The target is 3-hydroxyanthranilate 3,4-dioxygenase.

Target sequence: MERCVRVKSWVEENRASFQPPVCNKLMHQEQLKIMFVGGPNTRKDYHIEEGEEVFYQLEGDMVLRVLEQGEHRDVVIRQGEIFLLPARVPHSPQRFANTMGLVIERRRMETELDGLRYYVGDTEDVLFEKWFHCKDLGTQLAPIIQESSPTDKAAAKARDRM

Starting binder: GPLTPEEEREMKRLILEVLDEIREILGKEQREKLKAEGYSDEDVEEKTEDYKDFLEGLFQEYIEELFEWFEENYTIEELKEIIEALKRWRNR

This is the structural model for those sequences.
Amino acid sequence: MERCVRVKSWVEENRASFQPPVCNKLMHQEQLKIMFVGGPNTRKDYHIEEGEEVFYQLEGDMVLRVLEQGEHRDVVIRQGEIFLLPARVPHSPQRFANTMGLVIERRRMETELDGLRYYVGDTEDVLFEKWFHCKDLGTQLAPIIQESSPTDKAAAKARDRM
Amino acid sequence: GPLTPEEEREMKRLILEVLDEIREILGKEQREKLKAEGYSDEDVEEKTEDYKDFLEGLFQEYIEELFEWFEENYTIEELKEIIEALKRWRNR
């Protein structure tokens, strides 16, 4: 059983991880993914997933854009507030400098797909979307990074020497 | 021993730089496809920028899962070698 984690201390020890281009870091990732997210990072894309998500703001505010009942809406989540996002609601987080949030979600089952979607303006019309299992993205992209970059020869040599 | 936080951040940054180059390549391919389909120059540029922005969102959303894939498939020593090779790629 793991020890309790002092969140304030952990965030401070990892503060550099919460800056662009990667604004987040996982604290836990078994059946529940416990992730802390900084900023700034404002996005036009919407994410759709099968599970519910919990959003809690430790430092500063965020805005979670959602598409619900045919309407684009802003959910303002202020410091100290918690929000439960229902399953399959398209959402787009807007995060600002010097903020810190907590996001909790569950691990995807093997049959579950995530959606990433771009809408035409503030309409319901889909401009682009892609549905995928999260592990498929890693499986498809990691070898391309490895094989298309000069690193593929170095990695192969390291493996051969083992 | 796992990667230090600094090494982890640097590897993620380097991965995103490679993905950004891939995004630009795919954008150029999309532009040529749209031109061949007869779209106006204005439509080609607009649709291409939207496509590249969509790809950027995809890569940003899933950098953590991609990094996890690297951690699952390589030893710590191999990951350090990949980091150094990616740095050399960046400086090419």
């Amino acid at each position: 059983m793991e020890r309790c984690v002092r969140v304030k201390s952990w965030v401070e020890e990892n503060r550099a991880s919460f800056q662009p281009p990667v604004c987040n870091k996982l604290m836990h990732q078994e059946q529940l993914k416990i992730m802390f997210v900084g900023g700034p990072n404002t996005r036009k894309d919407y994410h759709i997933e099968e599970g519910e998500e919990v959003f809690y703001q430790l430092e500063g505010d965020m805005v979670l854009r959602v598409l619900e009942q045919g309407e684009h809406r802003d959910v303002v989540i202020r410091q100290g507030e918690i929000f439960l996002l229902p399953a399959r609601v398209p959402h787009s987080p807007q995060r600002f400098a010097n903020t810190m949030g907590l996001v909790i979600e569950r691990r995807r089952m093997e049959t579950e797909l995530d959606g990433l979607r771009y809408y035409v303006g503030d309409t319901e019309d889909v401009l682009f979307e892609k549905w995928f299992h999260c592990k498929d993205l890693g499986t498809q992209l990691a070898p391309i990074i490895q094989e298309s970059s000069p690193t593929d020869k170095a990695a192969a040599k390291a493996r051969d020497r083992m | 021993g796992p990667l230090t936080p600094e090494e982890e951040r640097e590897m993620k940054r380097l991965i995103l730089e490679v993905l950004d180059e891939i995004r630009e390549i795919l954008g150029k391919e999309q532009r040529e496809k749209l031109k061949a389909e007869g779209y106006s120059d204005e439509d080609v540029e607009e649709k291409t920028e939207d496509y590249k922005d969509f790809l950027e969102g995809l890569f940003q959303e899933y950098i953590e899962e991609l990094f996890e894939w690297f951690e699952e498939n390589y030893t710590i020593e191999e990951l350090k070698e990949i980091i150094e090779a990616l740095k050399r790629w960046r400086n090419r």

All structures and outcomes here are computed rather than measured, so real binding may differ.

## Design 1

What is the expected effect of E64N on binding?

Result: It is expected to enhance binding greatly. On the binder's second helix, Glu64 only rests against target Asn24, whereas Asn64 hydrogen-bonds to it and also contacts target Leu26. A shorter, neutral amide seems to suit this spot, though contacts also change elsewhere. This design becomes the parent, the binder on which further substitutions are made.

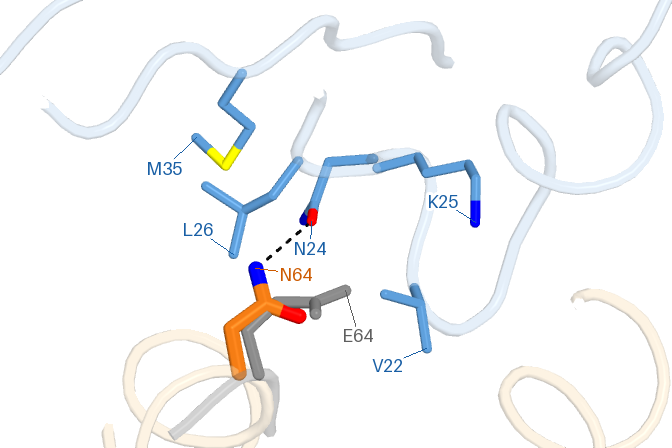
E64N, with the old side chain in gray, the new one in orange, and target residues including Asn24 and Leu26 in blue. Each close-up shows one of several predicted models, with close polar atoms joined by dashes; the text follows the consensus of the predictions, so the two can differ.

## Design 2

How would binding shift if the parent took on L58M and I63K?

Result: It is predicted to strengthen. Met58 keeps leucine's contacts with target Leu116 and Phe132 and trades Met162 for Lys130 and Leu137. Where Ile63 only grazes target Val22, Lys63 lies against it and hydrogen-bonds to the backbone of Pro21 and Val22. The whole binder also shifts, and neither substitution can be credited alone. Both are carried forward.

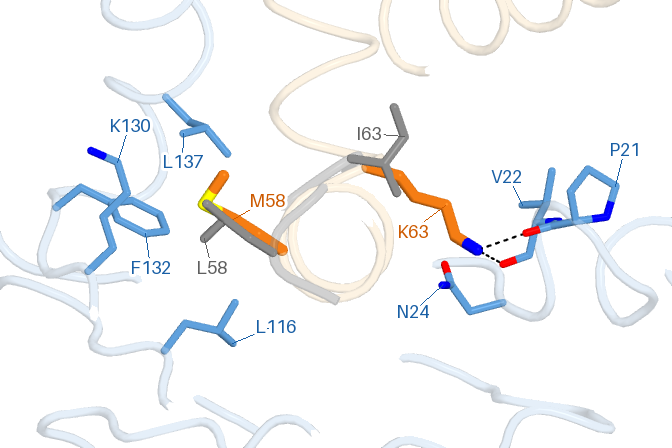
L58M and I63K, with target Pro21, Val22, Leu116, Lys130, Phe132 and Leu137.

## Design 3

If I introduce Y51R, does binding go down?

Result: Yes, predicted binding drops. Tyr51 sits against target Phe128, while Arg51 finds no lasting partner. The loss of packing between two aromatic rings is a likely cause. The parent stays.

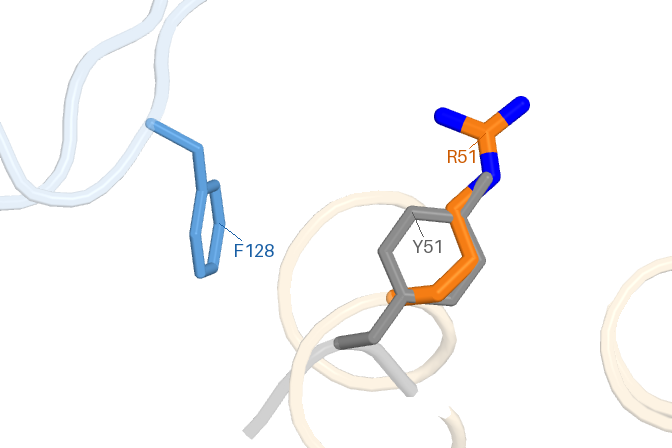
Y51R beside target Phe128.

## Design 4

What effect should L19A and E61D together have on binding?

Result: They are expected to diminish it. Ala19, on the first helix, loses leucine's faint contact with target Leu141. Asp61 keeps the salt bridge to target Arg43 but loses glutamate's hydrogen bond and packing with target His47. Aspartate may be too short to reach, although L19A could share the blame. Neither is kept.

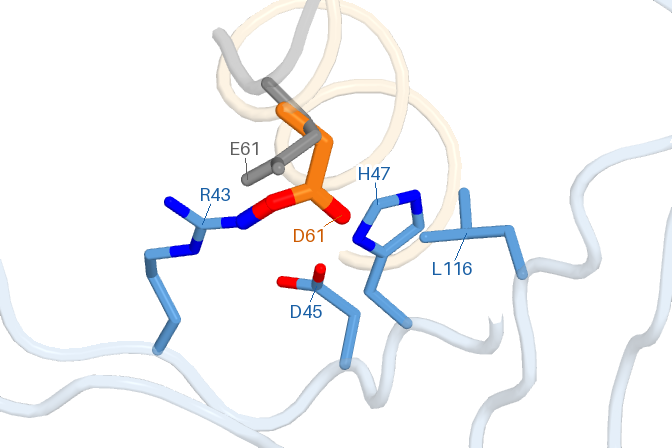
E61D among target Arg43, Asp45, His47 and Leu116.

## Design 5

How would binding change with E61Y and Y74F?

Result: It is predicted to weaken sharply. Tyr61 still touches target His47, but gives up the hydrogen bond to it and the salt bridge to target Arg43. In a binder loop, Phe74 exchanges a slight contact with target Ile145 for packing against Lys157 and Ala158. As in Design 4, the lost His47 bond is a suspect, but its effect is not isolated. The parent is unchanged.

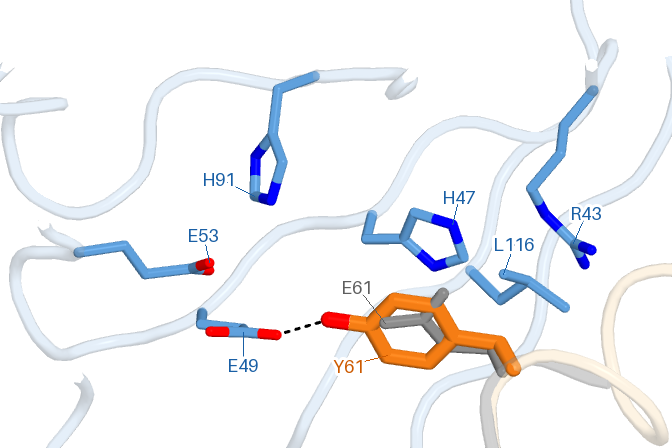
E61Y, with target residues including Arg43, His47 and Leu116.

## Design 6

Does binding fall if I introduce I15T?

Result: No, it is predicted to hold about steady. Neither isoleucine nor threonine makes a stable target contact from this first-helix position, which probably explains the tolerance. The parent keeps Ile15.

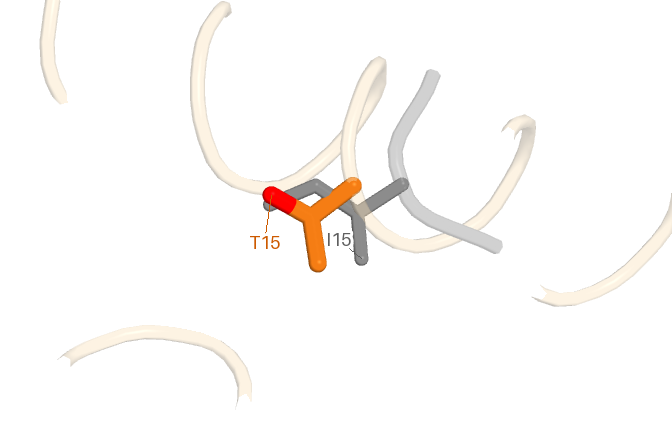
I15T, with no target residue near enough to show.

## Design 7

What is K47F expected to do to binding?

Result: It is expected to have little effect. Lys47 and Phe47 both merely brush target Phe128, so the ring apparently adds no useful packing at this edge of the interface. Lys47 stays.

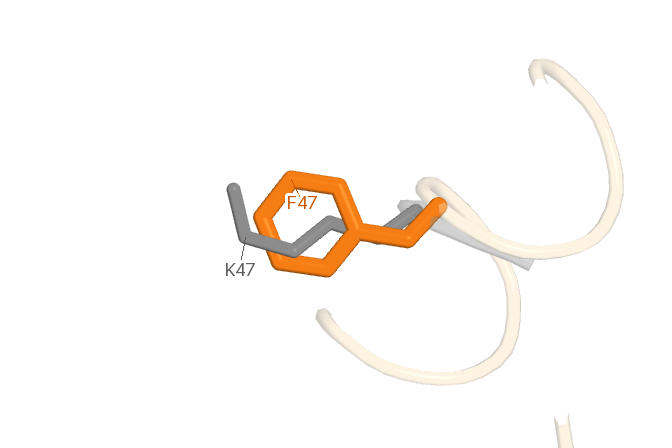
K47F, with no target residue close enough to be drawn.

## Design 8

How would binding respond if the parent took on G57Q?

Result: In the prediction, it hardly shifts. The backbone of Gly57 hydrogen-bonds to target Arg43, while Gln57 instead lies against target Asp45 and Tyr118. Binder Lys63 also loses its bond to the backbone of target Val22. Gains and losses may cancel, and Gly57 is retained.

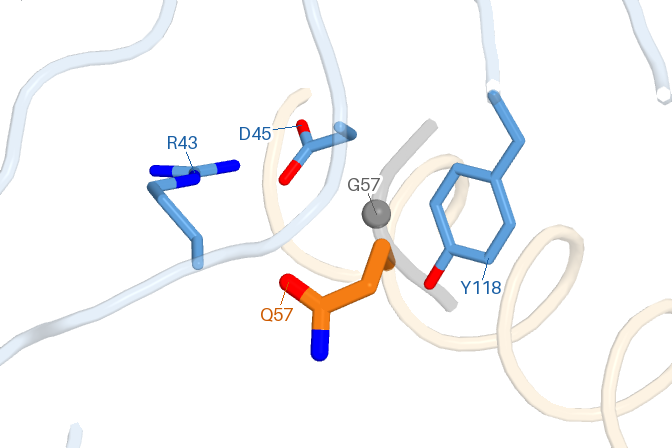
G57Q near target Arg43, Asp45 and Tyr118.

## Design 9

If I make the substitution Q60E, does binding decline?

Result: No, modelled binding stays about level. Gln60 skims target Arg43, whereas Glu60 settles against it and hydrogen-bonds to target Asn41. The contacts do not explain why this brings no gain. The parent keeps Gln60.

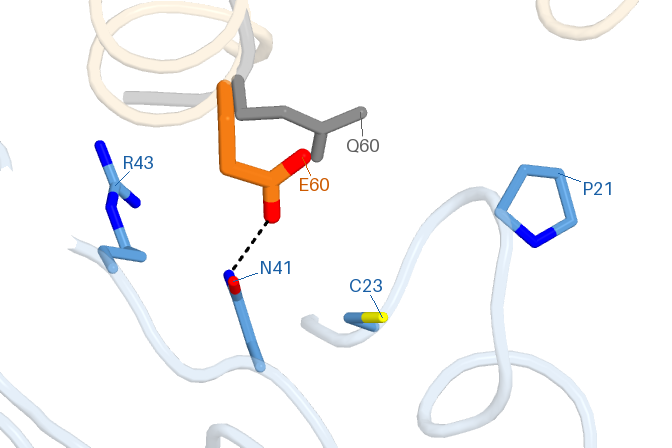
Q60E, with target Pro21, Cys23, Asn41 and Arg43.

## Design 10

What is the expected effect of combining D50V and K63Q?

Result: The pair is expected to reduce binding. Asp50 touches target Leu127, while Val50 meets Tyr118 and Phe128 instead. Gln63 hydrogen-bonds to target Asn24, but loses lysine's packing against Val22 and its bonds to the target backbone. Leaving Val22 may be costly, though the two effects cannot be separated. Both substitutions are dropped.

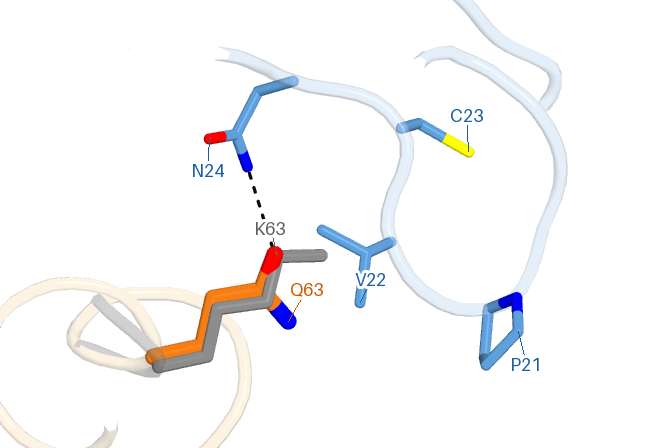
K63Q beside target Pro21, Val22, Cys23 and Asn24.

## Design 11

How would binding shift with K63Y and E78D?

Result: It is predicted to strengthen. Tyr63 keeps the packing against target Val22 without lysine's hydrogen bonds, and Asp78, on the third helix, loses glutamate's salt bridge to target Lys157. Meanwhile, target Arg43 switches partners from binder Gly57 and Glu61 to Asp53.

A broad ring may suit the nonpolar Val22, or the rearrangement may help, but the contacts do not settle which substitution is responsible. Both enter the new parent.

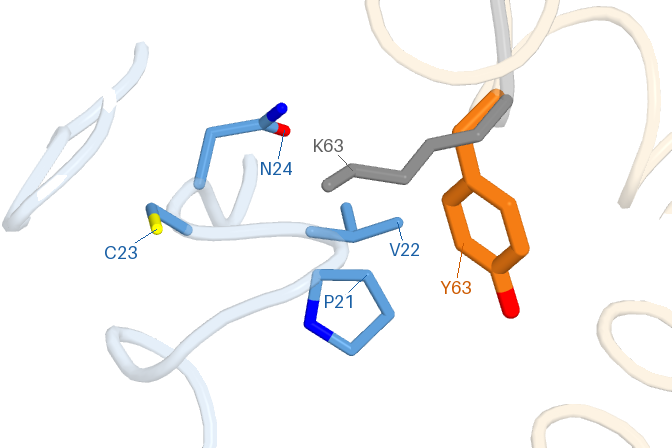
K63Y beside target Pro21, Val22, Cys23 and Asn24.

## Design 12

If I introduce D50I and N73I, does binding go down?

Result: Yes, it drops in the prediction. Asp50 now touches target Phe128, and Ile50 adds Tyr118 and Leu127. Ile73 reaches target Ala158 and Arg161, where Asn73 has no regular partner. Despite this extra packing, binder Asp53 loses its salt bridge to target Arg43, which may contribute to the decline. The parent stands.

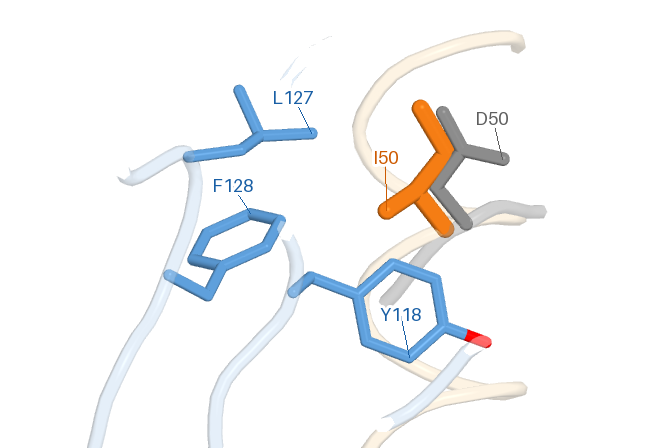
D50I, with target Tyr118, Leu127 and Phe128.

## Design 13

What should D53E and F54I do to binding?

Result: They are expected to diminish it. Glu53 loses aspartate's bonds to target Arg43 and is left with a backbone hydrogen bond to target Tyr118. Ile54 still meets target Tyr118 and Phe128, but not Leu116, Arg117 or Glu129, which phenylalanine also covers. The lost charge pairing, the smaller nonpolar surface, or both could be responsible. Neither substitution is adopted.

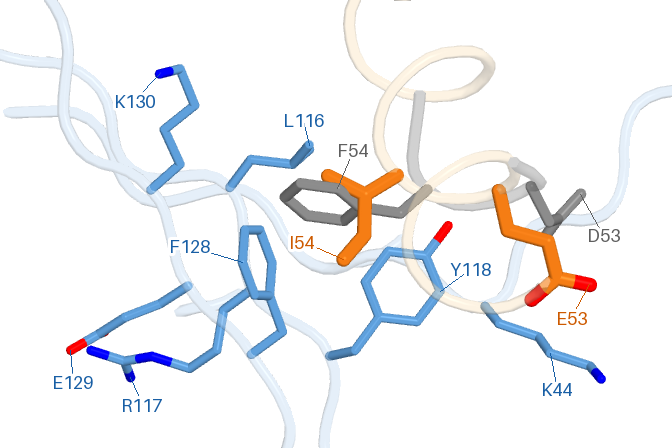
D53E and F54I, with target Leu116, Arg117, Tyr118, Phe128 and Glu129.

## Design 14

How would binding change if the parent took on Y62A?

Result: It is predicted to weaken. Tyr62 hydrogen-bonds to target Asp114 and nestles among Asp114, Phe132, Cys134 and Leu137. Ala62 retains only the Cys134 contact. This partly polar, partly nonpolar site seems to favor a large ring bearing a hydroxyl group. Tyr62 stays.

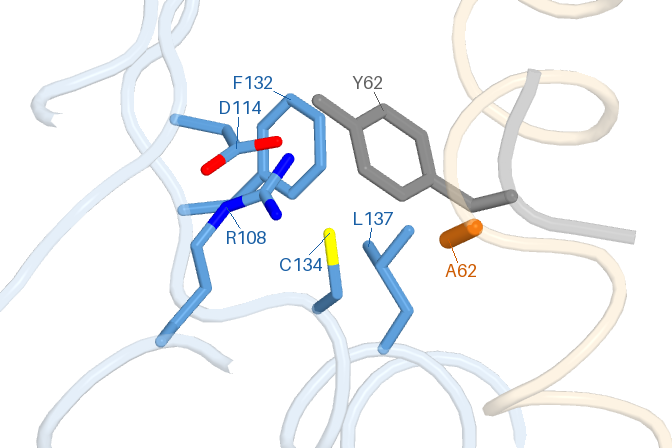
Y62A, with target Asp114, Phe132, Cys134 and Leu137.

## Design 15

Does binding fall if I introduce K47D and W69S?

Result: No, it is expected to remain about the same. Asp47 makes firmer contact with target Phe128 than lysine does. Trp69 covers target Gly138, Thr139 and Ala142, while Ser69 only grazes the first two. Either the large ring contributes little or the substitutions offset each other. The parent is retained.

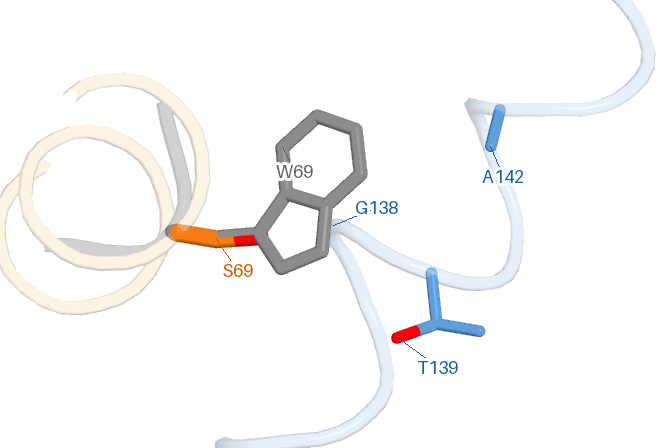
W69S near target Gly138, Thr139 and Ala142.

## What the predictions favor

The best binder overall is Design 11, which carries L58M, I63Y, E64N and E78D and is predicted to bind far better than the starting sequence.

Final binder: GPLTPEEEREMKRLILEVLDEIREILGKEQREKLKAEGYSDEDVEEKTEDYKDFLEGMFQEYYNELFEWFEENYTIEDLKEIIEALKRWRNR

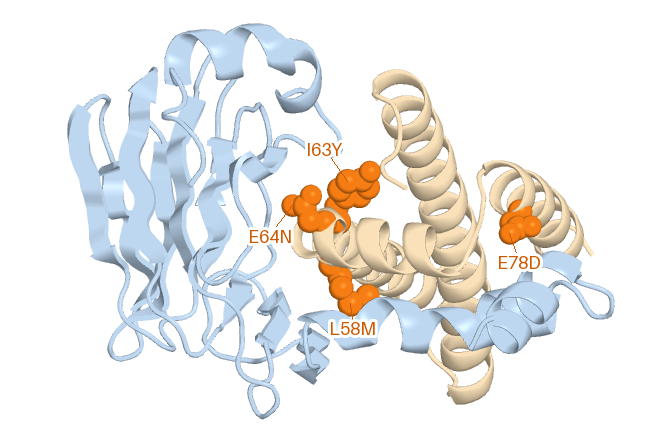
The final complex, with the target in pale blue, the binder in pale orange, and side chains that differ from the start as orange spheres.

The binder's second helix carries most of the modelled interface. Single substitutions give the clearest preferences: a short amide at position 64 for target Asn24, an aromatic ring at 51 for target Phe128, and tyrosine at 62 for target Asp114 and its nonpolar neighbors.

Paired substitutions give more tentative guidance. The predictions favor methionine at 58 and phenylalanine at 54 over the patch around target Leu116, and a side chain such as tyrosine at 63 against target Val22. They also favor aspartate at 53 for target Arg43, and glutamate at 61 to hydrogen-bond with target His47.

The predictions argue against arginine at binder position 51 and alanine at 62 and, less certainly, against aspartate or tyrosine at 61 and branched nonpolar residues at 50. The substitutions tried at 15, 47, 57, 60 and 69 make little difference. Extra contacts alone do not ensure stronger predicted binding, especially when existing hydrogen bonds or salt bridges are lost along the way.